# A nanobody on the surface of an F420 reductase

The surface this nanobody covers is a helix face and its neighbouring loops on the NADPH-dependent F420 reductase from Arsenicicoccus. All structures and binding effects here are computed predictions, with no experimental measurements behind them.

Target sequence: MKAWNAVGSGTFADRALPAGHPDRLAIPIAGDDPRAKEVAATLMDDSGFDAVDAGSIADSWRQQPGSPAYCTELTAAELPAALESAQRERLPKRRDFAAAILNERMEDPAAGLDSDYAVRLSRMIYM

Starting nanobody: QVQLQESGGGLVQAGGSLRLSCAASRSFSFDFAMNWYRQPPGMQRELVATITDDDITNYADSVKGRFTISRDRARNTVYLQMNSLKPEDTGVYYCNAALEGYWDSEYLQYWGQGTQVTVSS

Predicted structure:
Amino acid sequence: MKAWNAVGSGTFADRALPAGHPDRLAIPIAGDDPRAKEVAATLMDDSGFDAVDAGSIADSWRQQPGSPAYCTELTAAELPAALESAQRERLPKRRDFAAAILNERMEDPAAGLDSDYAVRLSRMIYM
Amino acid sequence: QVQLQESGGGLVQAGGSLRLSCAASRSFSFDFAMNWYRQPPGMQRELVATITDDDITNYADSVKGRFTISRDRARNTVYLQMNSLKPEDTGVYYCNAALEGYWDSEYLQYWGQGTQVTVSS
Repeated sequence: MKAWNAVGSGTFADRALPAGHPDRLAIPIAGDDPRAKEVAATLMDDSGFDAVDAGSIADSWRQQPGSPAYCTELTAAELPAALESAQRERLPKRRDFAAAILNERMEDPAAGLDSDYAVRLSRMIYM
Repeated sequence: QVQLQESGGGLVQAGGSLRLSCAASRSFSFDFAMNWYRQPPGMQRELVATITDDDITNYADSVKGRFTISRDRARNTVYLQMNSLKPEDTGVYYCNAALEGYWDSEYLQYWGQGTQVTVSS
């Protein structure tokens, strides 16, 4: 089951919001076990995030690096459209572009790499 | 340039302990996992232990209960405490930093030079 791969872990807690908040971020859950997905959705809600059913493990490519849903900080209202718009054949190239840019940022002594930079870049390249 | 430097390897008798250190030239707090790999003689490199940015740890089955990964964020240093060492633990131990989600990319992975651990019978 894939749930947390689409959102950066280290700053995720700073984005938590109460249930019902219009800006609450959503996390896609892909998996083949309905009970496991239900447990994951409960854990996400307890953590301050909405969960969106993203289908089976076979569908989980829609939330891989390079996809519109990966590291783009979307709400439950936005996330289904992002999942649907994913194009499997484009993911590897888009991921490689993002990885190269993030790597250059890491190597630049005058620059910093943080969650905000990564999300802005991902929204530009993946969406 | 981002650099990782291992230390603490050496020769130890079976049943003994060693602590490996991996000093990083900068912080890896942004979603990087810190990893220890080892390469036994004549074999492929294998993952030994992982610590995530949220301090979640995972271990290879062969080392569970004997090895402990930890870190000191103030010193940008990751440790591997190795207890109850066996001859099978012999190999070159490598420190690695990899960005979550990009672990198979040629980018956003950094490797140390390795430190030799030899466990005698």

Numbering runs sequentially along each chain, without an antibody scheme. Each mutant is compared with the baseline, the best design so far. Mutations always belong to the binder.

## CDR3 and the helix face

Q: What do F28D, Y102F and L108I do?

A: Computed binding goes down sharply. In the baseline, binder Phe28 rests on target Met106, binder Tyr102 hydrogen-bonds to target Tyr126, and binder Leu108 lies against the helix. The mutant cannot be placed reliably, so its contacts are unknown and no single mutation can be blamed.

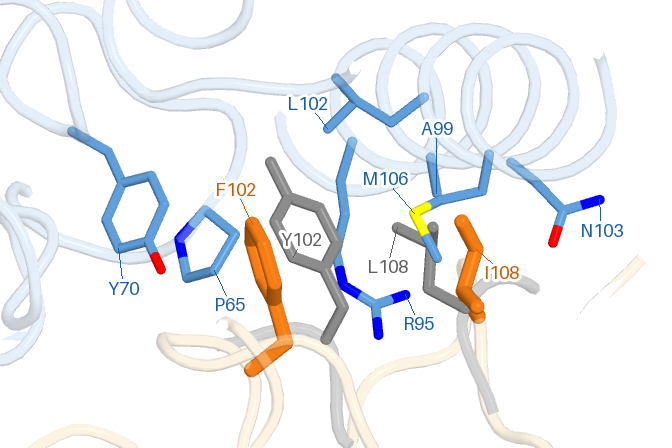
Y102F and L108I on the baseline pose near target Pro65, Arg95 and Asn103, with old side chains gray, new ones orange and target residues blue. Only one of the repeated predictions is pictured each time, with dashes for its possible hydrogen bonds; the description keeps to bonds found in a majority of the models.

Q: How about D54G, E106P and Y107G?

A: Predicted binding is about the same, and the baseline stays. Binder positions 54 and 106 have little contact to lose. Gly107 gives up the tyrosine's packing against target Ala99, Ala100 and Asn103, and binder Leu108 loses its backbone hydrogen bond to that asparagine, suggesting these contacts are dispensable.

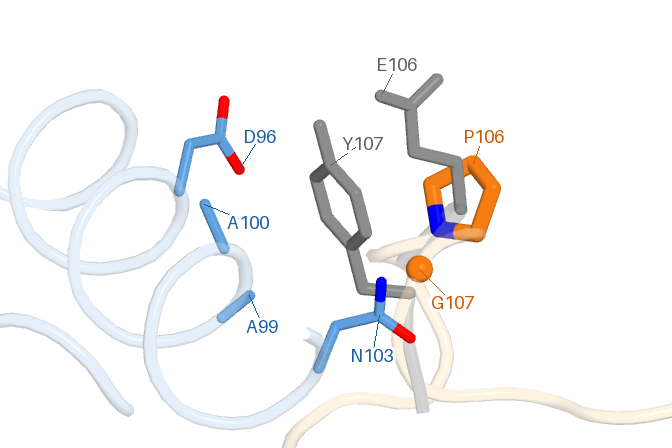
Y107G and E106P near target Asp96, Ala99, Ala100 and Asn103.

Q: What happens with G101E and D104W?

A: The pair is expected to hurt badly, and no dependable pose emerges. Tryptophan cannot reproduce binder Asp104's salt bridge to target Arg95, while glutamate adds bulk and charge where binder Gly101 grazes target Pro65, Tyr70 and Arg95. Either could be responsible.

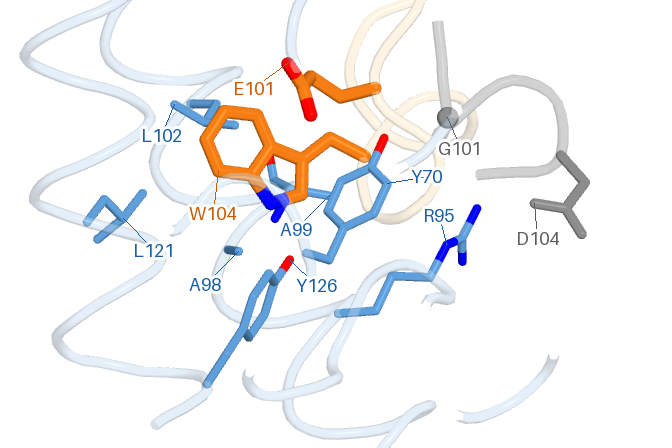
D104W and G101E on the baseline pose near target Tyr70, Arg95 and Tyr126.

## CDR1 positions 30 and 31

Q: What comes of F30T, D31L and D104E?

A: This mutant is predicted to bind more weakly, with its placement uncertain. Binder Phe30 normally covers target Leu113, Asp114, Ser115 and Ala118, a patch threonine is probably too small to span. Leucine's side chain also cannot make binder Asp31's hydrogen bonds to target Ser9 and Gly10.

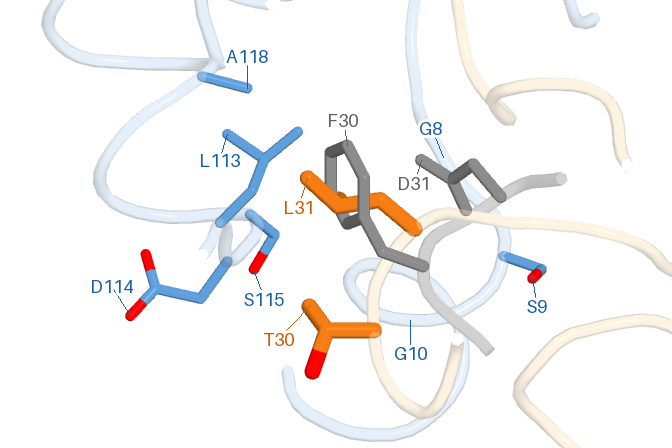
F30T and D31L near target Ser9, Gly10, Leu113 and Ala118.

Q: And D31N with D104E?

A: Computed binding goes up, and both mutations enter the baseline. Binder Glu104 keeps the salt bridge to target Arg95 with a longer side chain. Binder Asn31 packs against target Val7, giving up the hydrogen bonds to target Ser9 and Gly10. These contacts do not clearly explain the gain.

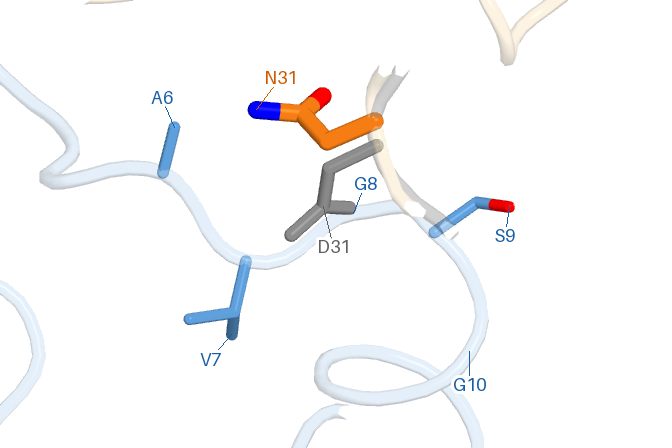
D31N beside target Val7, Gly8, Ser9 and Gly10.

Q: What do F30S and S105I do?

A: They are predicted to destabilize the complex greatly, leaving no trustworthy pose. Binder Ser105 only brushes target Asp96 and Ala99, whereas binder Phe30 covers target Val7 and the Leu113 patch. Losing the ring is again a plausible cause, though isoleucine may also crowd the helix.

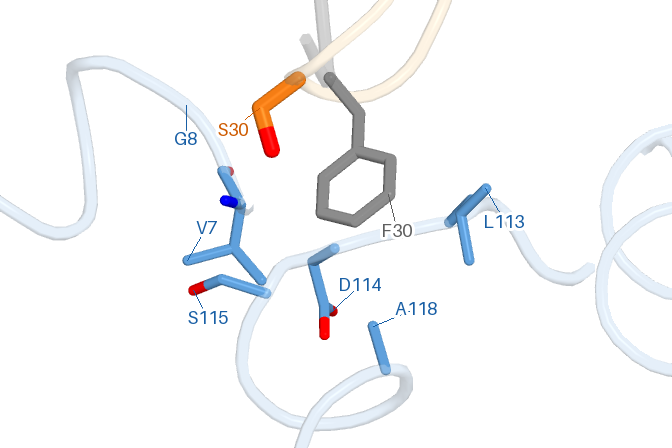
F30S on the baseline pose near target Val7, Leu113 and Ala118.

## Around target Leu102, Asn103 and Met106

Q: How do L99E and G101L fare?

A: The mutant is predicted to bind far more weakly, and its contacts are unresolved. L99E puts a charge near the target's hydrophobic Leu102. G101L adds a side chain beside target Pro65 and Tyr70, where there may be no room for one.

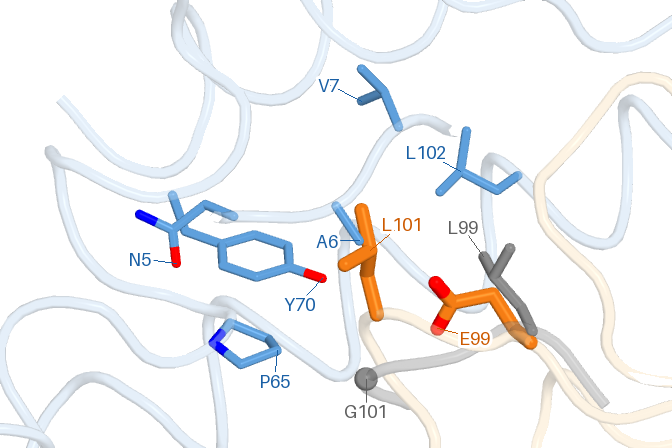
G101L and L99E on the baseline pose near target Pro65, Tyr70 and Leu102.

Q: What about R26P with L108I?

A: Computed binding falls steeply, with no reliable placement. Proline cannot replace binder Arg26's hydrogen bonds to the backbone of target Met106 and Asp108. Isoleucine branches closer to the backbone than leucine and may fit poorly against target Ala99, Leu102 and Asn103.

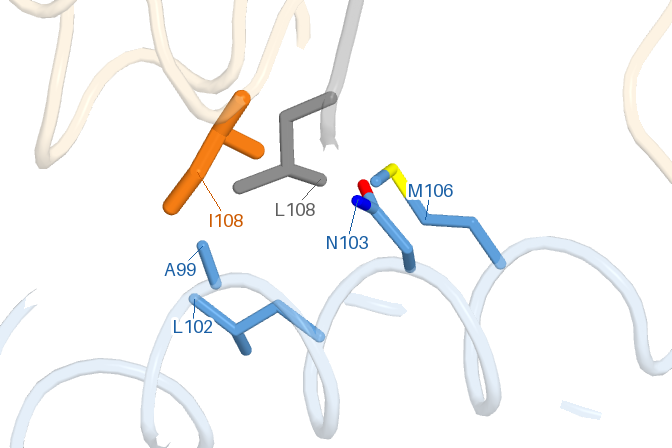
L108I near target Ala99, Leu102, Asn103 and Met106.

Q: What follows from F32M and Y110N?

A: These are expected to hurt greatly. They remove two binder rings: Phe32, which lies against target Met106, and Tyr110, which hydrogen-bonds to target Asn103. Asparagine may be too short to reach, but the pose is too uncertain to tell.

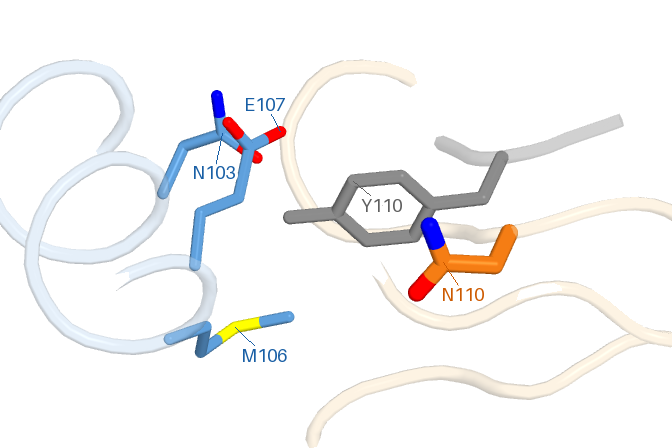
Y110N near target Asn103, Met106 and Glu107.

Q: What is the effect of G101R and Y107W?

A: The complex is predicted to be strongly destabilized, and the binder finds no convincing position. Tryptophan enlarges the ring facing target Ala99 and Ala100. Arginine is the third replacement for binder Gly101 to accompany a large loss, hinting at tight space, although none is tested alone.

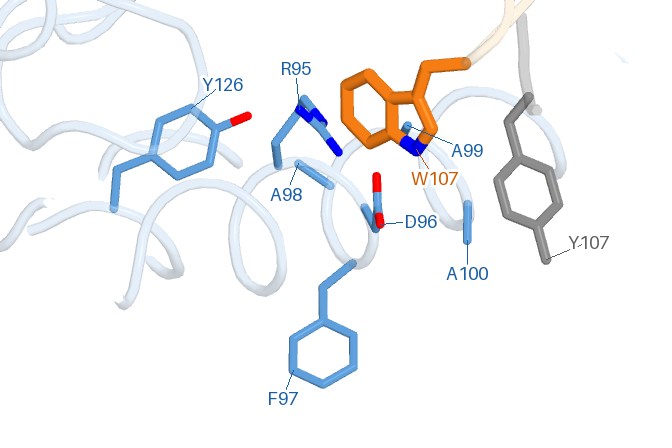
Y107W on the baseline pose near target Asp96, Ala99 and Ala100.

Q: And W103E with Y107L?

A: This mutant is predicted to bind more tightly and becomes the baseline. Binder position 103 has no lasting target contact before or after. Binder Leu107 still packs against target Ala100 and Asn103, and binder Tyr102 gains contact with target Leu102, although binder Leu108 loses its backbone hydrogen bond. The loop may be settling differently.

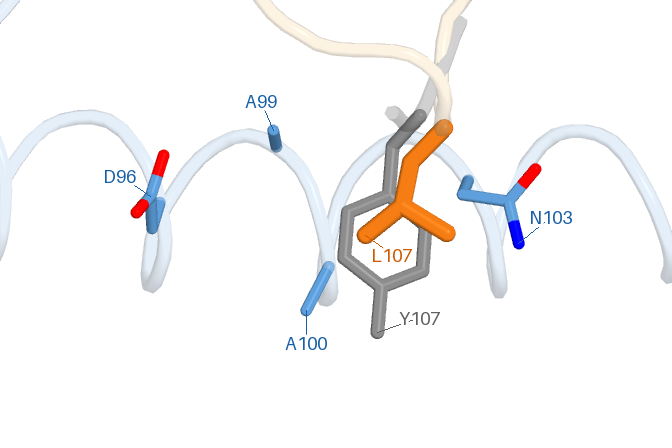
Y107L beside target Ala99, Ala100 and Asn103.

Q: What do S27M, N31S and Y110R do?

A: Computed binding drops a long way. Binder Arg110 keeps the hydrogen bond to target Asn103 and adds a salt bridge to target Glu107, while binder positions 27 and 31 have little contact either way. However, binder Val2 and Arg26 stop packing against target Met106, and Val2 also leaves Glu107. The lost packing may outweigh the new charge pair.

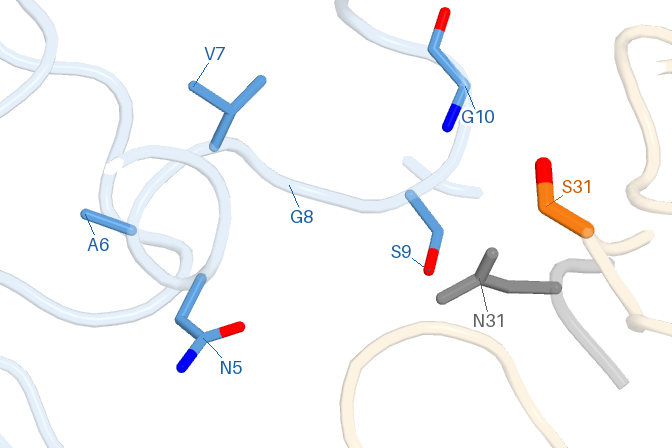
N31S near target Asn5, Val7, Gly8 and Ser9.

Q: How about R26Y and Y110H?

A: The pair is expected to hurt. Both new rings lie against target Met106, but the hydrogen bonds to target Asn103 and to the backbone of target Met106, Asp108 and Ala111 disappear, as does binder Val2's packing. The rings apparently cannot make up the difference.

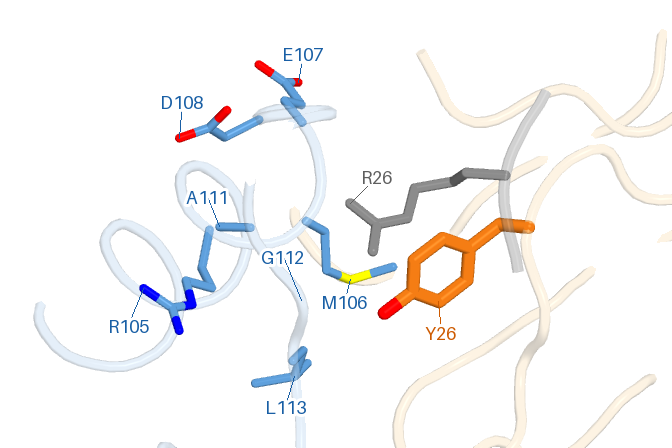
R26Y beside target Met106, Asp108 and Ala111.

## From target Tyr70 across the helix to the Asp108 loop

Q: What happens with E100D and Y102F?

A: Computed binding is essentially unchanged, so neither is kept. Binder Phe102 still packs against target Pro65 and Arg95 but lacks the hydroxyl that bonds to target Tyr126. Binder Asp100 gains a backbone hydrogen bond to target Tyr70. Either the hydroxyl matters little or the changes offset each other.

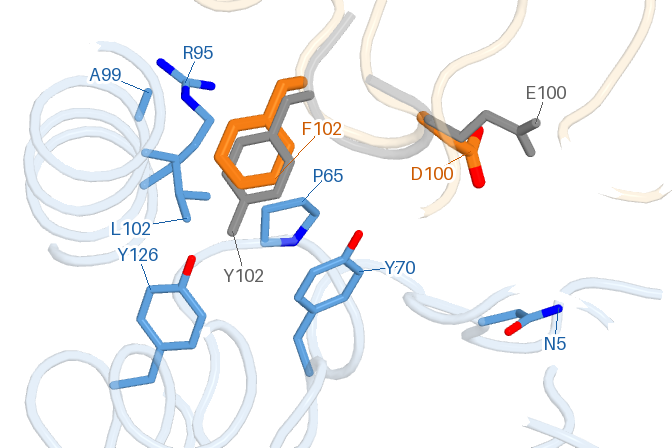
Y102F and E100D near target Pro65, Tyr70, Arg95 and Tyr126.

Q: What do E106P, L107G and L108G do?

A: They are predicted to stabilize the complex, and all three are carried forward. Both leucines' packing goes, but binder Gly107 makes a backbone hydrogen bond to target Asn103. Binder Leu99 now packs against target Leu102, and binder Tyr102 against target Ala98 and Tyr126. A rigid proline followed by flexible glycines may let the loop fit more closely.

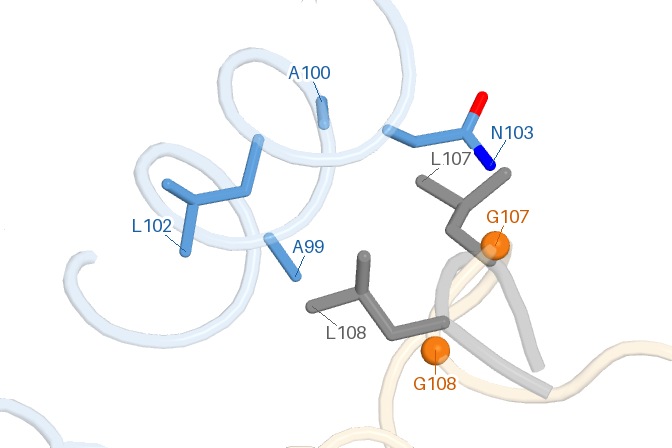
L107G and L108G beside target Ala99, Ala100, Leu102 and Asn103.

Q: What comes of R26N and E100Q?

A: The mutant is predicted to bind more weakly. Binder Asn26 still bonds to the backbone of target Met106 but misses target Asp108 and Ala111, and binder Val2 loses a backbone hydrogen bond to target Glu107. Binder position 100 only skims target Tyr70 in either form, so losing arginine's reach is the likelier cause.

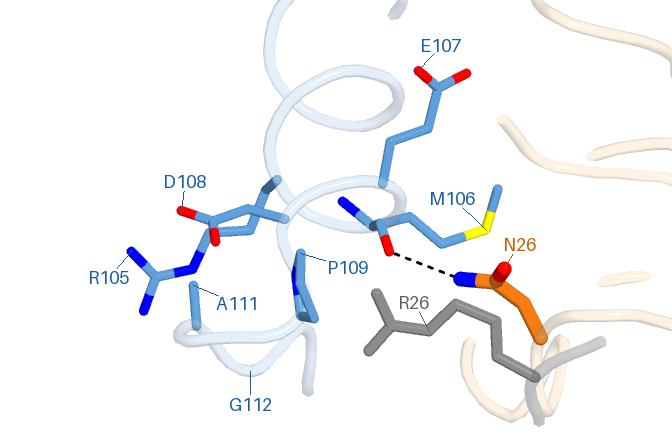
R26N near target Met106, Glu107, Asp108 and Ala111.

## The whole interface

The best design carries D31N, W103E, D104E, E106P, Y107G and L108G, and is predicted to bind far more tightly than the starting nanobody.

Final sequence: QVQLQESGGGLVQAGGSLRLSCAASRSFSFNFAMNWYRQPPGMQRELVATITDDDITNYADSVKGRFTISRDRARNTVYLQMNSLKPEDTGVYYCNAALEGYEESPGGQYWGQGTQVTVSS

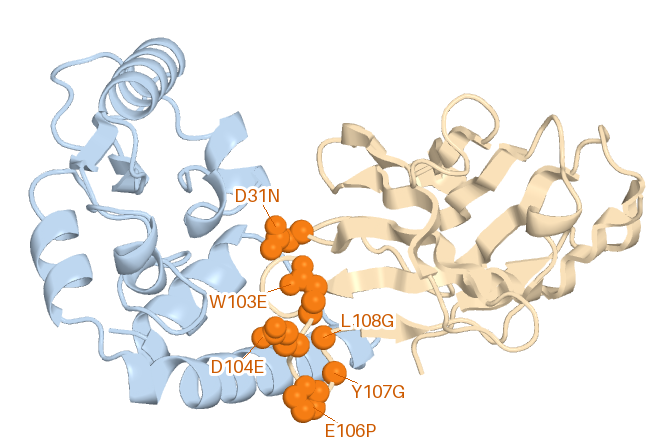
The final complex, with the target pale blue, the binder pale orange and side chains that differ from the start as orange spheres.

Because every mutant combines mutations, the preferences at single positions are inferences. In CDR1, the predictions favor a long hydrogen-bond donor, Arg26, reaching the target's backbone. They also favor aromatic rings: binder Phe28 and Phe32 on target Met106, and binder Phe30 over the target's Leu113 patch.

In CDR3, they favor a hydrophobic residue at 99 against target Leu102, glycine at 101, an aromatic ring at 102 against target Pro65 and Arg95, an acid at 104 paired with that arginine, and tyrosine at 110 bonded to target Asn103. Binder positions 106 to 108 do well as proline, glycine and glycine, meeting the helix through a backbone hydrogen bond.

The predictions argue against adding bulk at binder position 101, shrinking Phe30, replacing Arg26, removing the charge at 104, or giving up packing on target Met106 for a new salt bridge.